Mutating a Minibinder Against a Clostridium Antitoxin

The target is an antitoxin from an unclassified Clostridium, possibly a single domain of it.

Target sequence: MAVIRPSADLRNNYSEISKICHETKQPIYITKNGYNDLVLLSNEAYEELTNGWLTEKEIEKRISEKFDKQYADFEEFKKDVLEQINKAINEIEEGKGITMEEAVAEMEDKYHINEKI

Starting binder sequence: SAKKILEIFSLIAQKLIKLVKKKDDDDDESKKLIKNLKKAMEIVENAYKNDKKDKISTIAKVLIDFVLN

Backbone model:
Amino acid sequence: MAVIRPSADLRNNYSEISKICHETKQPIYITKNGYNDLVLLSNEAYEELTNGWLTEKEIEKRISEKFDKQYADFEEFKKDVLEQINKAINEIEEGKGITMEEAVAEMEDKYHINEKI
Amino acid sequence: SAKKILEIFSLIAQKLIKLVKKKDDDDDESKKLIKNLKKAMEIVENAYKNDKKDKISTIAKVLIDFVLN
């Protein structure tokens, strides 16, 4: 459901518009002379939007696709995930691994996590 | 940024836990997976807070790479 407000409300009703923006975390569409002119977002909603390729919904989709594409059944999927996580936990407990700085650089380059913002 | 990577990791771990519970969480393997996913979340969260846990990023990287390729 879209919240649509005339441009005059930015001058006359800013407190109400700000409150709606922050409380709903939804965009407010501003019209001017009957046309869509601006889209307003709270700072928090904008930050969530700019993480867009890794939304909660996209993550769910990718988990489902990986399961359907690469595993015969759910038991095989569980076994593989458990093995990978166990390996990672053991590596950390043994003092192995990479620095946070290296991991961030690799992930940002490979998946473009920061570059879209 | 490290914060975004932690957020992504946490979302992936939570969704995997939810998926395992939805399909079947009676067997020992499902219980181990949920336990280890929760342990991994705790390890990564604590490392982020303490700033001394550079090596903890391996856990975050493994799960993110596993899901995203």
């Amino acid at each position: 459901m879209a919240v649509i407000r005339p441009s005059a409300d930015l001058r006359n009703n800013y407190s109400e518009i700000s409150k709606i923006c922050h409380e709903t975390k939804q965009p407010i569409y501003i019209t001017k002379n009957g046309y869509n002119d601006l889209v307003l977002l709270s700072n928090e909603a904008y930050e969530e939007l700019t993480n867009g390729w890794l939304t909660e919904k996209e993550i769910e989709k990718r988990i489902s696709e990986k399961f359907d594409k690469q595993y015969a059944d759910f038991e095989e999927f569980k076994k593989d995930v458990l093995e990978q996580i166990n390996k990672a936990i053991n590596e950390i407990e043994e003092g192995k691994g990479i620095t946070m700085e290296e991991a961030v650089a690799e992930m940002e380059d490979k998946y473009h996590i920061n570059e879209k913002i | 940024s490290a914060k975004k990577i932690l957020e992504i990791f946490s979302l992936i771990a939570q969704k995997l836990i939810k998926l395992v519970k939805k399909k079947d969480d009676d067997d020992d393997e499902s219980k181990k997976l949920i336990k280890n996913l929760k342990k991994a979340m705790e390890i990564v969260e604590n490392a982020y807070k303490n700033d001394k846990k550079d090596k903890i990023s391996t856990i975050a990287k493994v799960l993110i790479d596993f899901v995203l390729n």

All structures and binding effects described here are model predictions, not experimental findings.

What happens when the starting binder takes L11G/S30E, in helices 1 and 2?

Result: The variant comes out behind in the prediction. Binder Leu11 rests against target Ile59, which glycine hardly reaches, and Glu30 lacks the hydrogen bond that Ser30 makes to target Lys78. Glycine also tends to destabilize helices, so either mutation could be responsible.

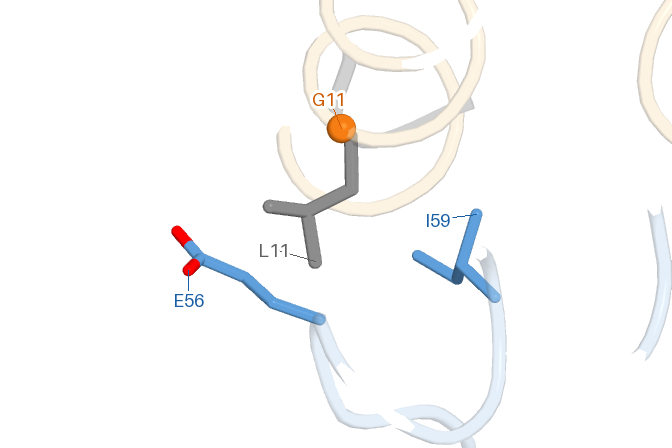
L11G beside target Glu56 and Ile59, with the old side chain gray, the new one orange and target residues blue. In every panel, a dashed line is a polar contact in that particular model; a bond that most other predictions lack is treated as absent in the text.

How does V20A/K39L/I64T/L68I, spread over all three helices, compare with the parent?

Result: It is far less likely to bind, by the model. No reliable placement emerges, so only the old contacts can be read. Binder Val20 meets target Phe74, Lys39 pairs with target Glu93, Ile64 touches target Met107, and Leu68 lies among target Leu54, Arg62 and Tyr111. Disturbing so many sites together may be too much.

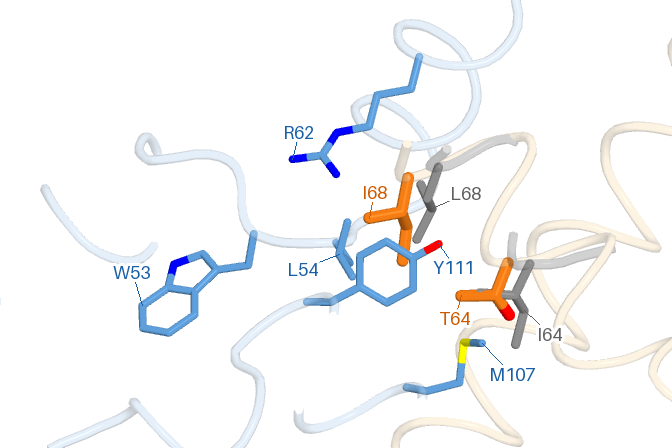
L68I and I64T with target Trp53, Leu54, Arg62, Met107 and Tyr111.

What is the effect of I12S in helix 1, E29L in helix 2 and K55D/S57A in helix 3?

Result: This is a predicted gain, and the variant becomes the parent. Binder Glu29 sits near the like charge of target Glu75; leucine removes that repulsion and lies along target Glu75, Lys78 and Lys79, whose side chains offer nonpolar stems. This plausibly helps, though it is not tested alone. Binder Asp55 touches target Ile92 instead of Gly95, Ala57 keeps target Met100 while giving up backbone hydrogen bonds, and Ser12 largely lets go of target Ile59.

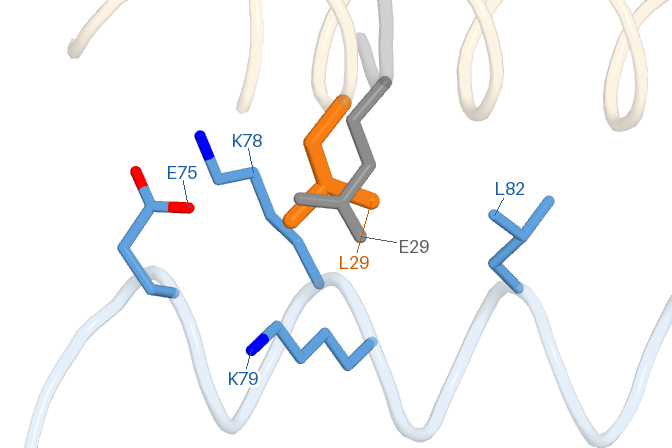
E29L among target Glu75, Lys78, Lys79 and Leu82.

Next, what does I8K/F66Q, in helices 1 and 3, do?

Result: By the score, it is inferior to the parent. Binder Phe66 nestles among target Lys66, Tyr71, Phe77, Asp80 and Val81. Glutamine hydrogen-bonds to target Tyr71 and Gln84 but loses Phe77, suggesting that polar bonds cannot replace the ring. Binder position 8 also shifts from target Trp53 to Leu54, and may share the blame.

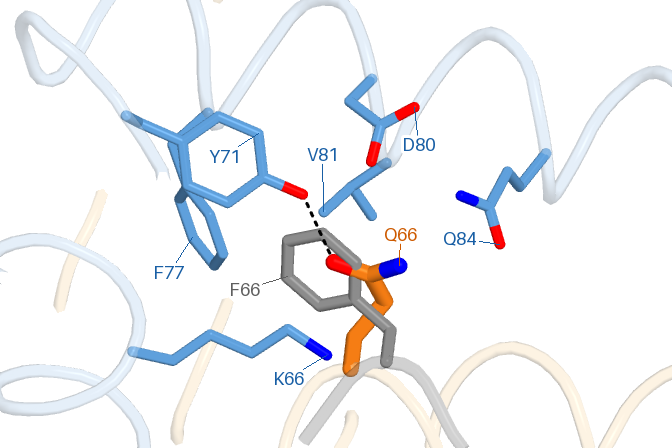
F66Q with target Lys66, Tyr71, Phe77, Asp80, Val81 and Gln84.

How does K61N/F66D, both in helix 3, fare?

Result: The variant is a predicted loss. Binder Asp66 retains only the backbone hydrogen bond to target Lys66, and its charge seems ill suited to this largely nonpolar site. Binder Asn61 still touches target Ile98 but lacks the lysine's salt bridge to Glu106 and its contact with Met107.

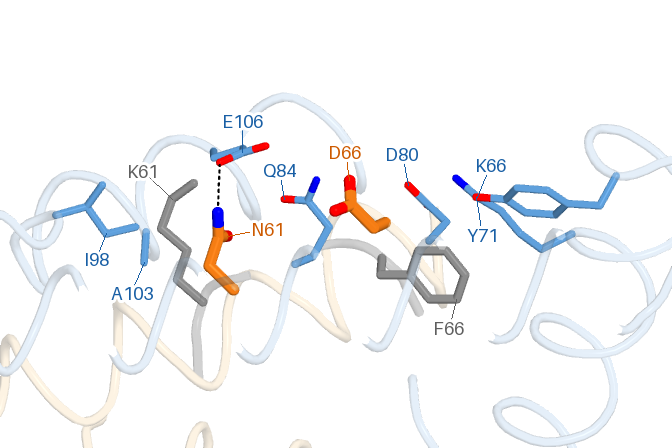
F66D and K61N with target Lys66, Tyr71, Asp80, Gln84, Ile98, Ala103 and Glu106.

What follows from L19M in helix 1, L29R in helix 2 and D54M/I59E in helix 3?

Result: The prediction is about level, and the parent stays. Binder Met19 adds target Phe67, and Arg29 forms a salt bridge with target Glu75. However, binder Met54 gives up a hydrogen bond to the backbone of target Met100, and Glu59 puts a charge against target Ala88, Ile89 and Ile92. Gains and costs may cancel.

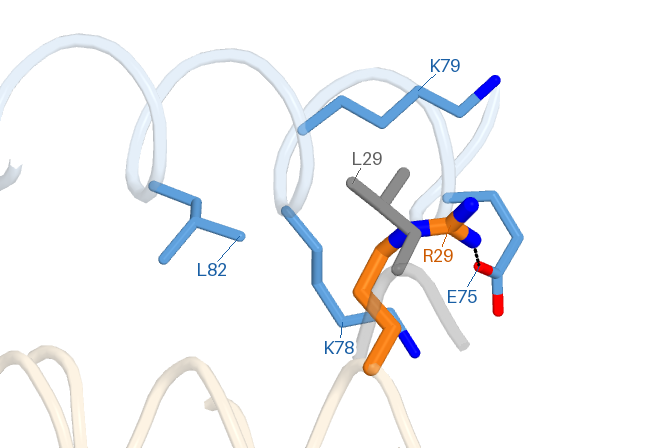
L29R near target Glu75, Lys78, Lys79 and Leu82.

Where does K4E in helix 1, I43V in helix 2 and A57R/V67F in helix 3 leave the design?

Result: It falls far behind in the prediction. The model cannot settle on a complex. In the parent, binder Lys4 has no stable partner, while Ile43, Ala57 and Val67 touch target Ile89, Met100 and Ile63, respectively. Arginine and phenylalanine are much larger than what they replace, so crowding is a possible cause.

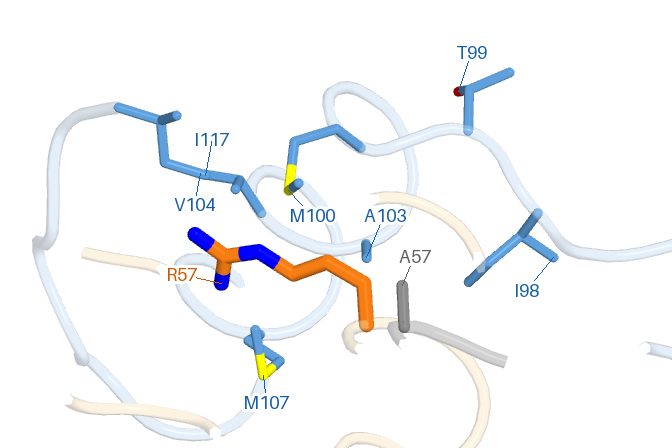
A57R with target Ile98, Thr99, Met100, Ala103, Val104 and Met107.

What about L19F/N36Q, in helices 1 and 2?

Result: The model rates this variant more likely to bind, and it is the new parent. Binder Leu19 touches target Phe74 and Phe77; phenylalanine keeps both and extends to Ile63, Ser64 and Phe67. Binder Gln36 preserves the contact with target Leu82 and the hydrogen bond to Asn86. A ring filling the aromatic patch is therefore the likelier explanation, although binder Lys15 and Lys18 also gain salt bridges to target Glu60.

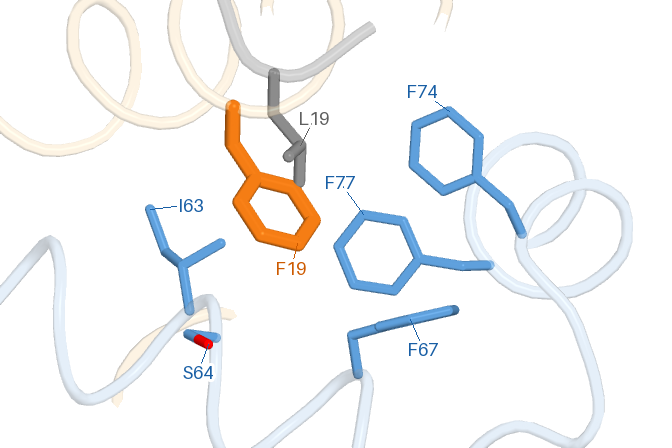
L19F with target Ile63, Ser64, Phe67, Phe74 and Phe77.

How does the parent respond to L33E/A57L, in helices 2 and 3?

Result: The predicted loss is large. No dependable binding arrangement is found. Binder Leu33 lies against target Lys78, Val81 and Leu82, where glutamate would probably bury a charge despite the nearby lysine. Leucine at binder position 57 adds bulk beside target Met100, and this variant cannot separate the two effects.

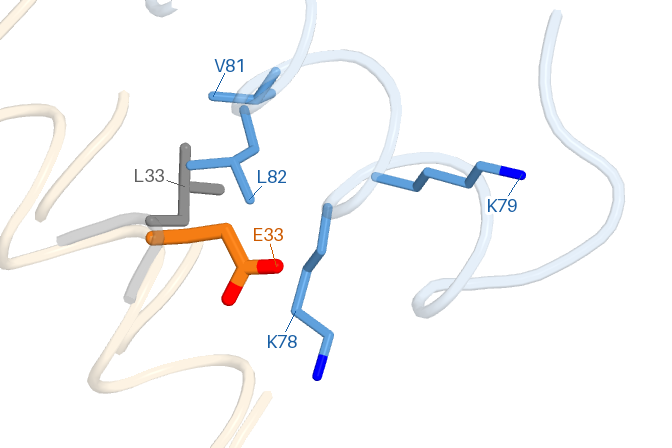
L33E near target Lys78, Lys79, Val81 and Leu82.

What do L11A/L16F, both in helix 1, bring?

Result: The variant is inferior by the score. Binder Phe16 keeps the leucine's contacts with target Ile63 and Phe77 and adds Val81, but Ala11 only grazes target Ile59. As with glycine earlier, shortening Leu11 may be the cost, though the larger ring could also fit poorly.

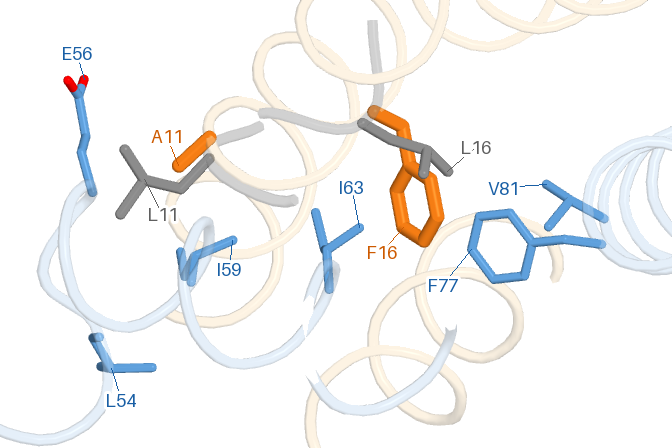
L16F and L11A with target Leu54, Glu56, Ile59, Ile63, Phe77 and Val81.

What comes of K23D in helix 1 with D55F/A57E/T58S in helix 3?

Result: It comes out behind the parent in the prediction. Binder Thr58 touches target Ala88, Ile92 and Gly97 and hydrogen-bonds to the Ile98 backbone; serine, a methyl group smaller, keeps only Ile92. Binder Phe55 bonds to target Ile98 through its backbone but leaves Ile92, Glu57 trades target Met100 for Ile98 and Ala103, and Asp23 loses target Phe67. Weaker nonpolar contact is a reasonable reading.

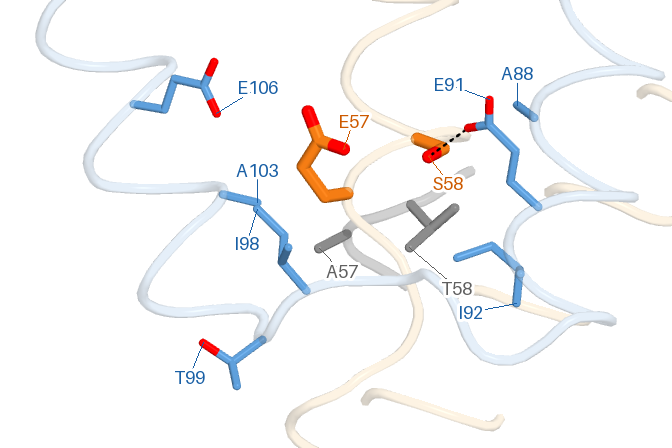
T58S and A57E with target Ala88, Glu91, Ile92, Ile98, Thr99, Ala103 and Glu106.

How does F19W in helix 1, K32T/L33F in helix 2 and I64R in helix 3 compare?

Result: Binding is less likely, by the model. The bigger rings reach no new partners: binder Trp19 loses target Ser64, and Phe33 loses target Leu82. Binder Thr32 keeps target Leu82, and Arg64 keeps target Met107 while adding a salt bridge to Glu106, which apparently does not compensate.

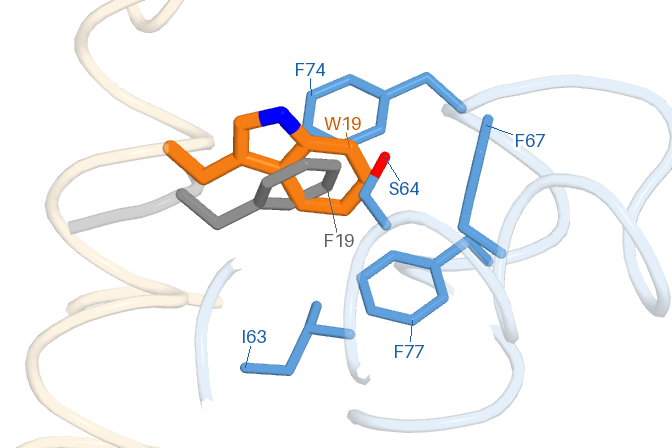
F19W with target Ile63, Ser64, Phe67, Phe74 and Phe77.

What does A57L/L63Y, within helix 3, change?

Result: The change is a predicted loss. Binder Leu57 extends from target Met100 to Ala103 and Val104, and Tyr63 still touches target Ile85. Neighboring binder Asp54 and Ile56 lose contact with target Thr99 and Met100, perhaps displaced by the added bulk. Since a complex still forms with A57L, L33E is the likelier cause of the earlier collapse.

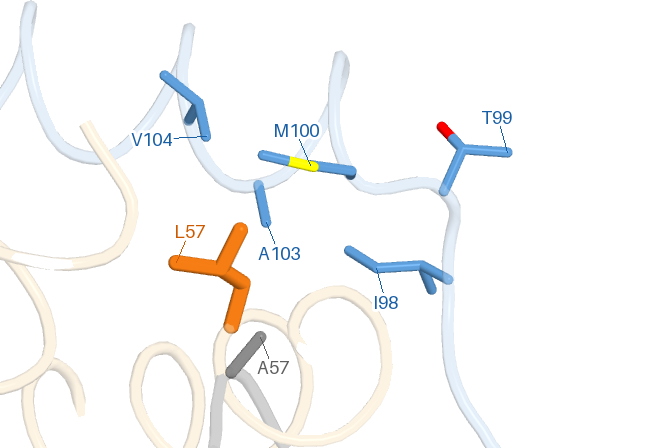
A57L with target Ile98, Thr99, Met100, Ala103 and Val104.

What happens with A2L/K4E in helix 1 and D55A/I64T in helix 3?

Result: The score places it below the parent. Binder Glu4 loses the lysine's contact with target Ile113, while Leu2, Ala55 and Thr64 keep target Met100, Ile92 and Met107, respectively. These modest contact changes do not clearly explain the outcome.

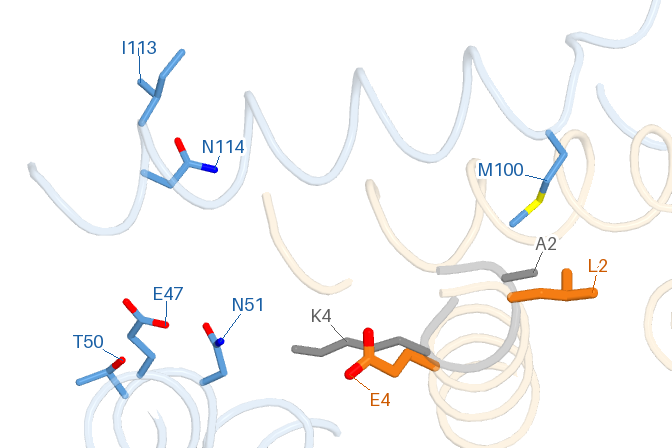
K4E and A2L with target Glu47, Thr50, Asn51, Met100, Ile113 and Asn114.

How does K53P/L68Y, at opposite ends of helix 3, turn out?

Result: It comes out ahead in the prediction and becomes the parent. Binder Tyr68 keeps the leucine's contacts with target Leu54 and Tyr111, adds Trp53 and Ile113, and hydrogen-bonds to the backbone of Gly52 and Leu54. A ring with a polar tip seems to suit a site offering both nonpolar side chains and accessible backbone. Binder Pro53 still touches target Met100 and may contribute too, since proline often fits the start of a helix.

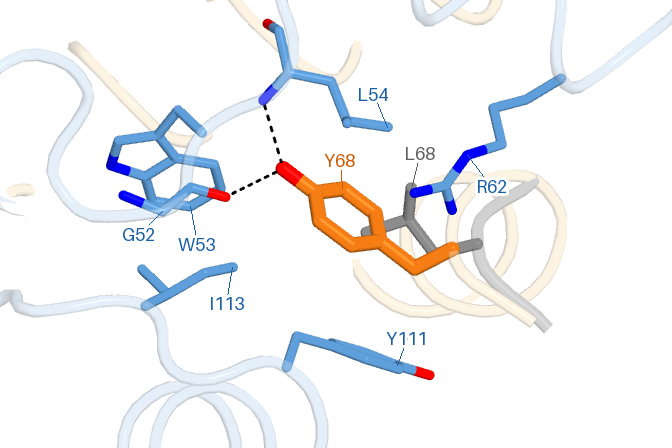
L68Y with target Gly52, Trp53, Leu54, Arg62, Tyr111 and Ile113.

What is the effect of L29K/L33V in helix 2, F66Y in helix 3 and N69H just beyond it?

Result: The model finds this variant less likely to bind. Binder Lys29 and Val33 each retain only target Lys78, and His69 lacks the asparagine's hydrogen bond to target Tyr111. Binder Tyr66 picks up target Gln84 but loses Tyr71 and Phe77, so even an added hydroxyl may spoil the fit.

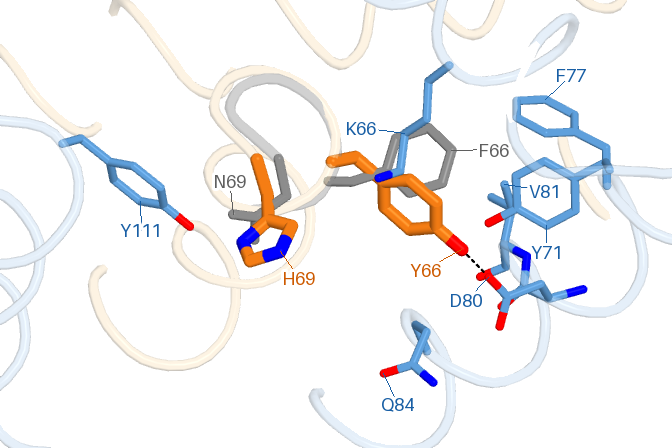
F66Y and N69H with target Lys66, Tyr71, Phe77, Asp80, Val81, Gln84 and Tyr111.

What does L16R/V62R, in helices 1 and 3, do to the parent?

Result: The variant ends up behind in the prediction. Binder Arg62 hydrogen-bonds to target Gln84 and forms a salt bridge with Glu91, but leaves Ile85. Binder Arg16 stays by target Ile63 and loses Phe77. The new polar bonds probably do not repay the lost nonpolar contacts and the charge placed beside Ile63.

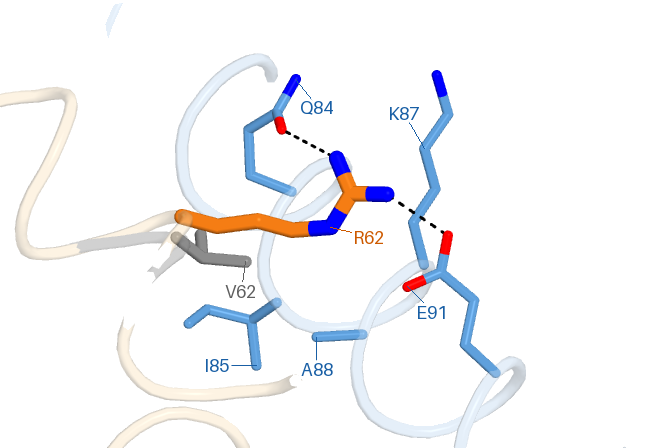
V62R with target Gln84, Ile85, Lys87, Ala88 and Glu91.

The best design overall is the K53P/L68Y variant, which also carries I12S/E29L/K55D/S57A and L19F/N36Q. By the score, it is far superior to the starting binder.

Final binder sequence: SAKKILEIFSLSAQKLIKFVKKKDDDDDLSKKLIKQLKKAMEIVENAYKNDKPDDIATIAKVLIDFVYN

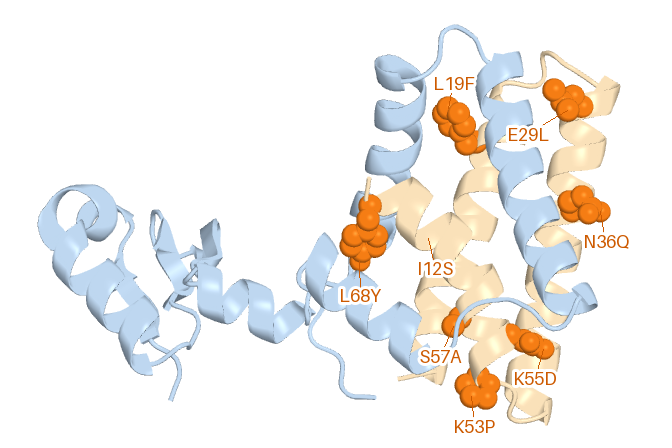
The final complex, with the target pale blue, the binder pale orange and side chains that differ from the start shown as orange spheres.

The predictions favor well-fitted aromatic rings at three binder positions: Phe19 against target Phe67, Phe74 and Phe77; Phe66 against target Tyr71, Phe77 and Val81; and Tyr68 against target Trp53, Leu54 and Tyr111, with hydrogen bonds to the nearby backbone. They also favor leucines at binder positions 11, 16 and 33, covering target Ile59, Ile63 and Val81, a small Ala57 beside target Met100, and Thr58 at the target Ile98 backbone. Near target Glu75, binder position 29 appears to prefer leucine, or possibly arginine, over an acid. Binder Lys15, Lys18 and Lys61 supply salt bridges to target Glu56, Glu60 and Glu106.

The predictions argue against shortening Leu11, putting charges at binder positions 16, 33 or 66, enlarging Ala57, and trading snug nonpolar contacts for polar bonds. Because every variant combines mutations, each single-position preference remains an inference.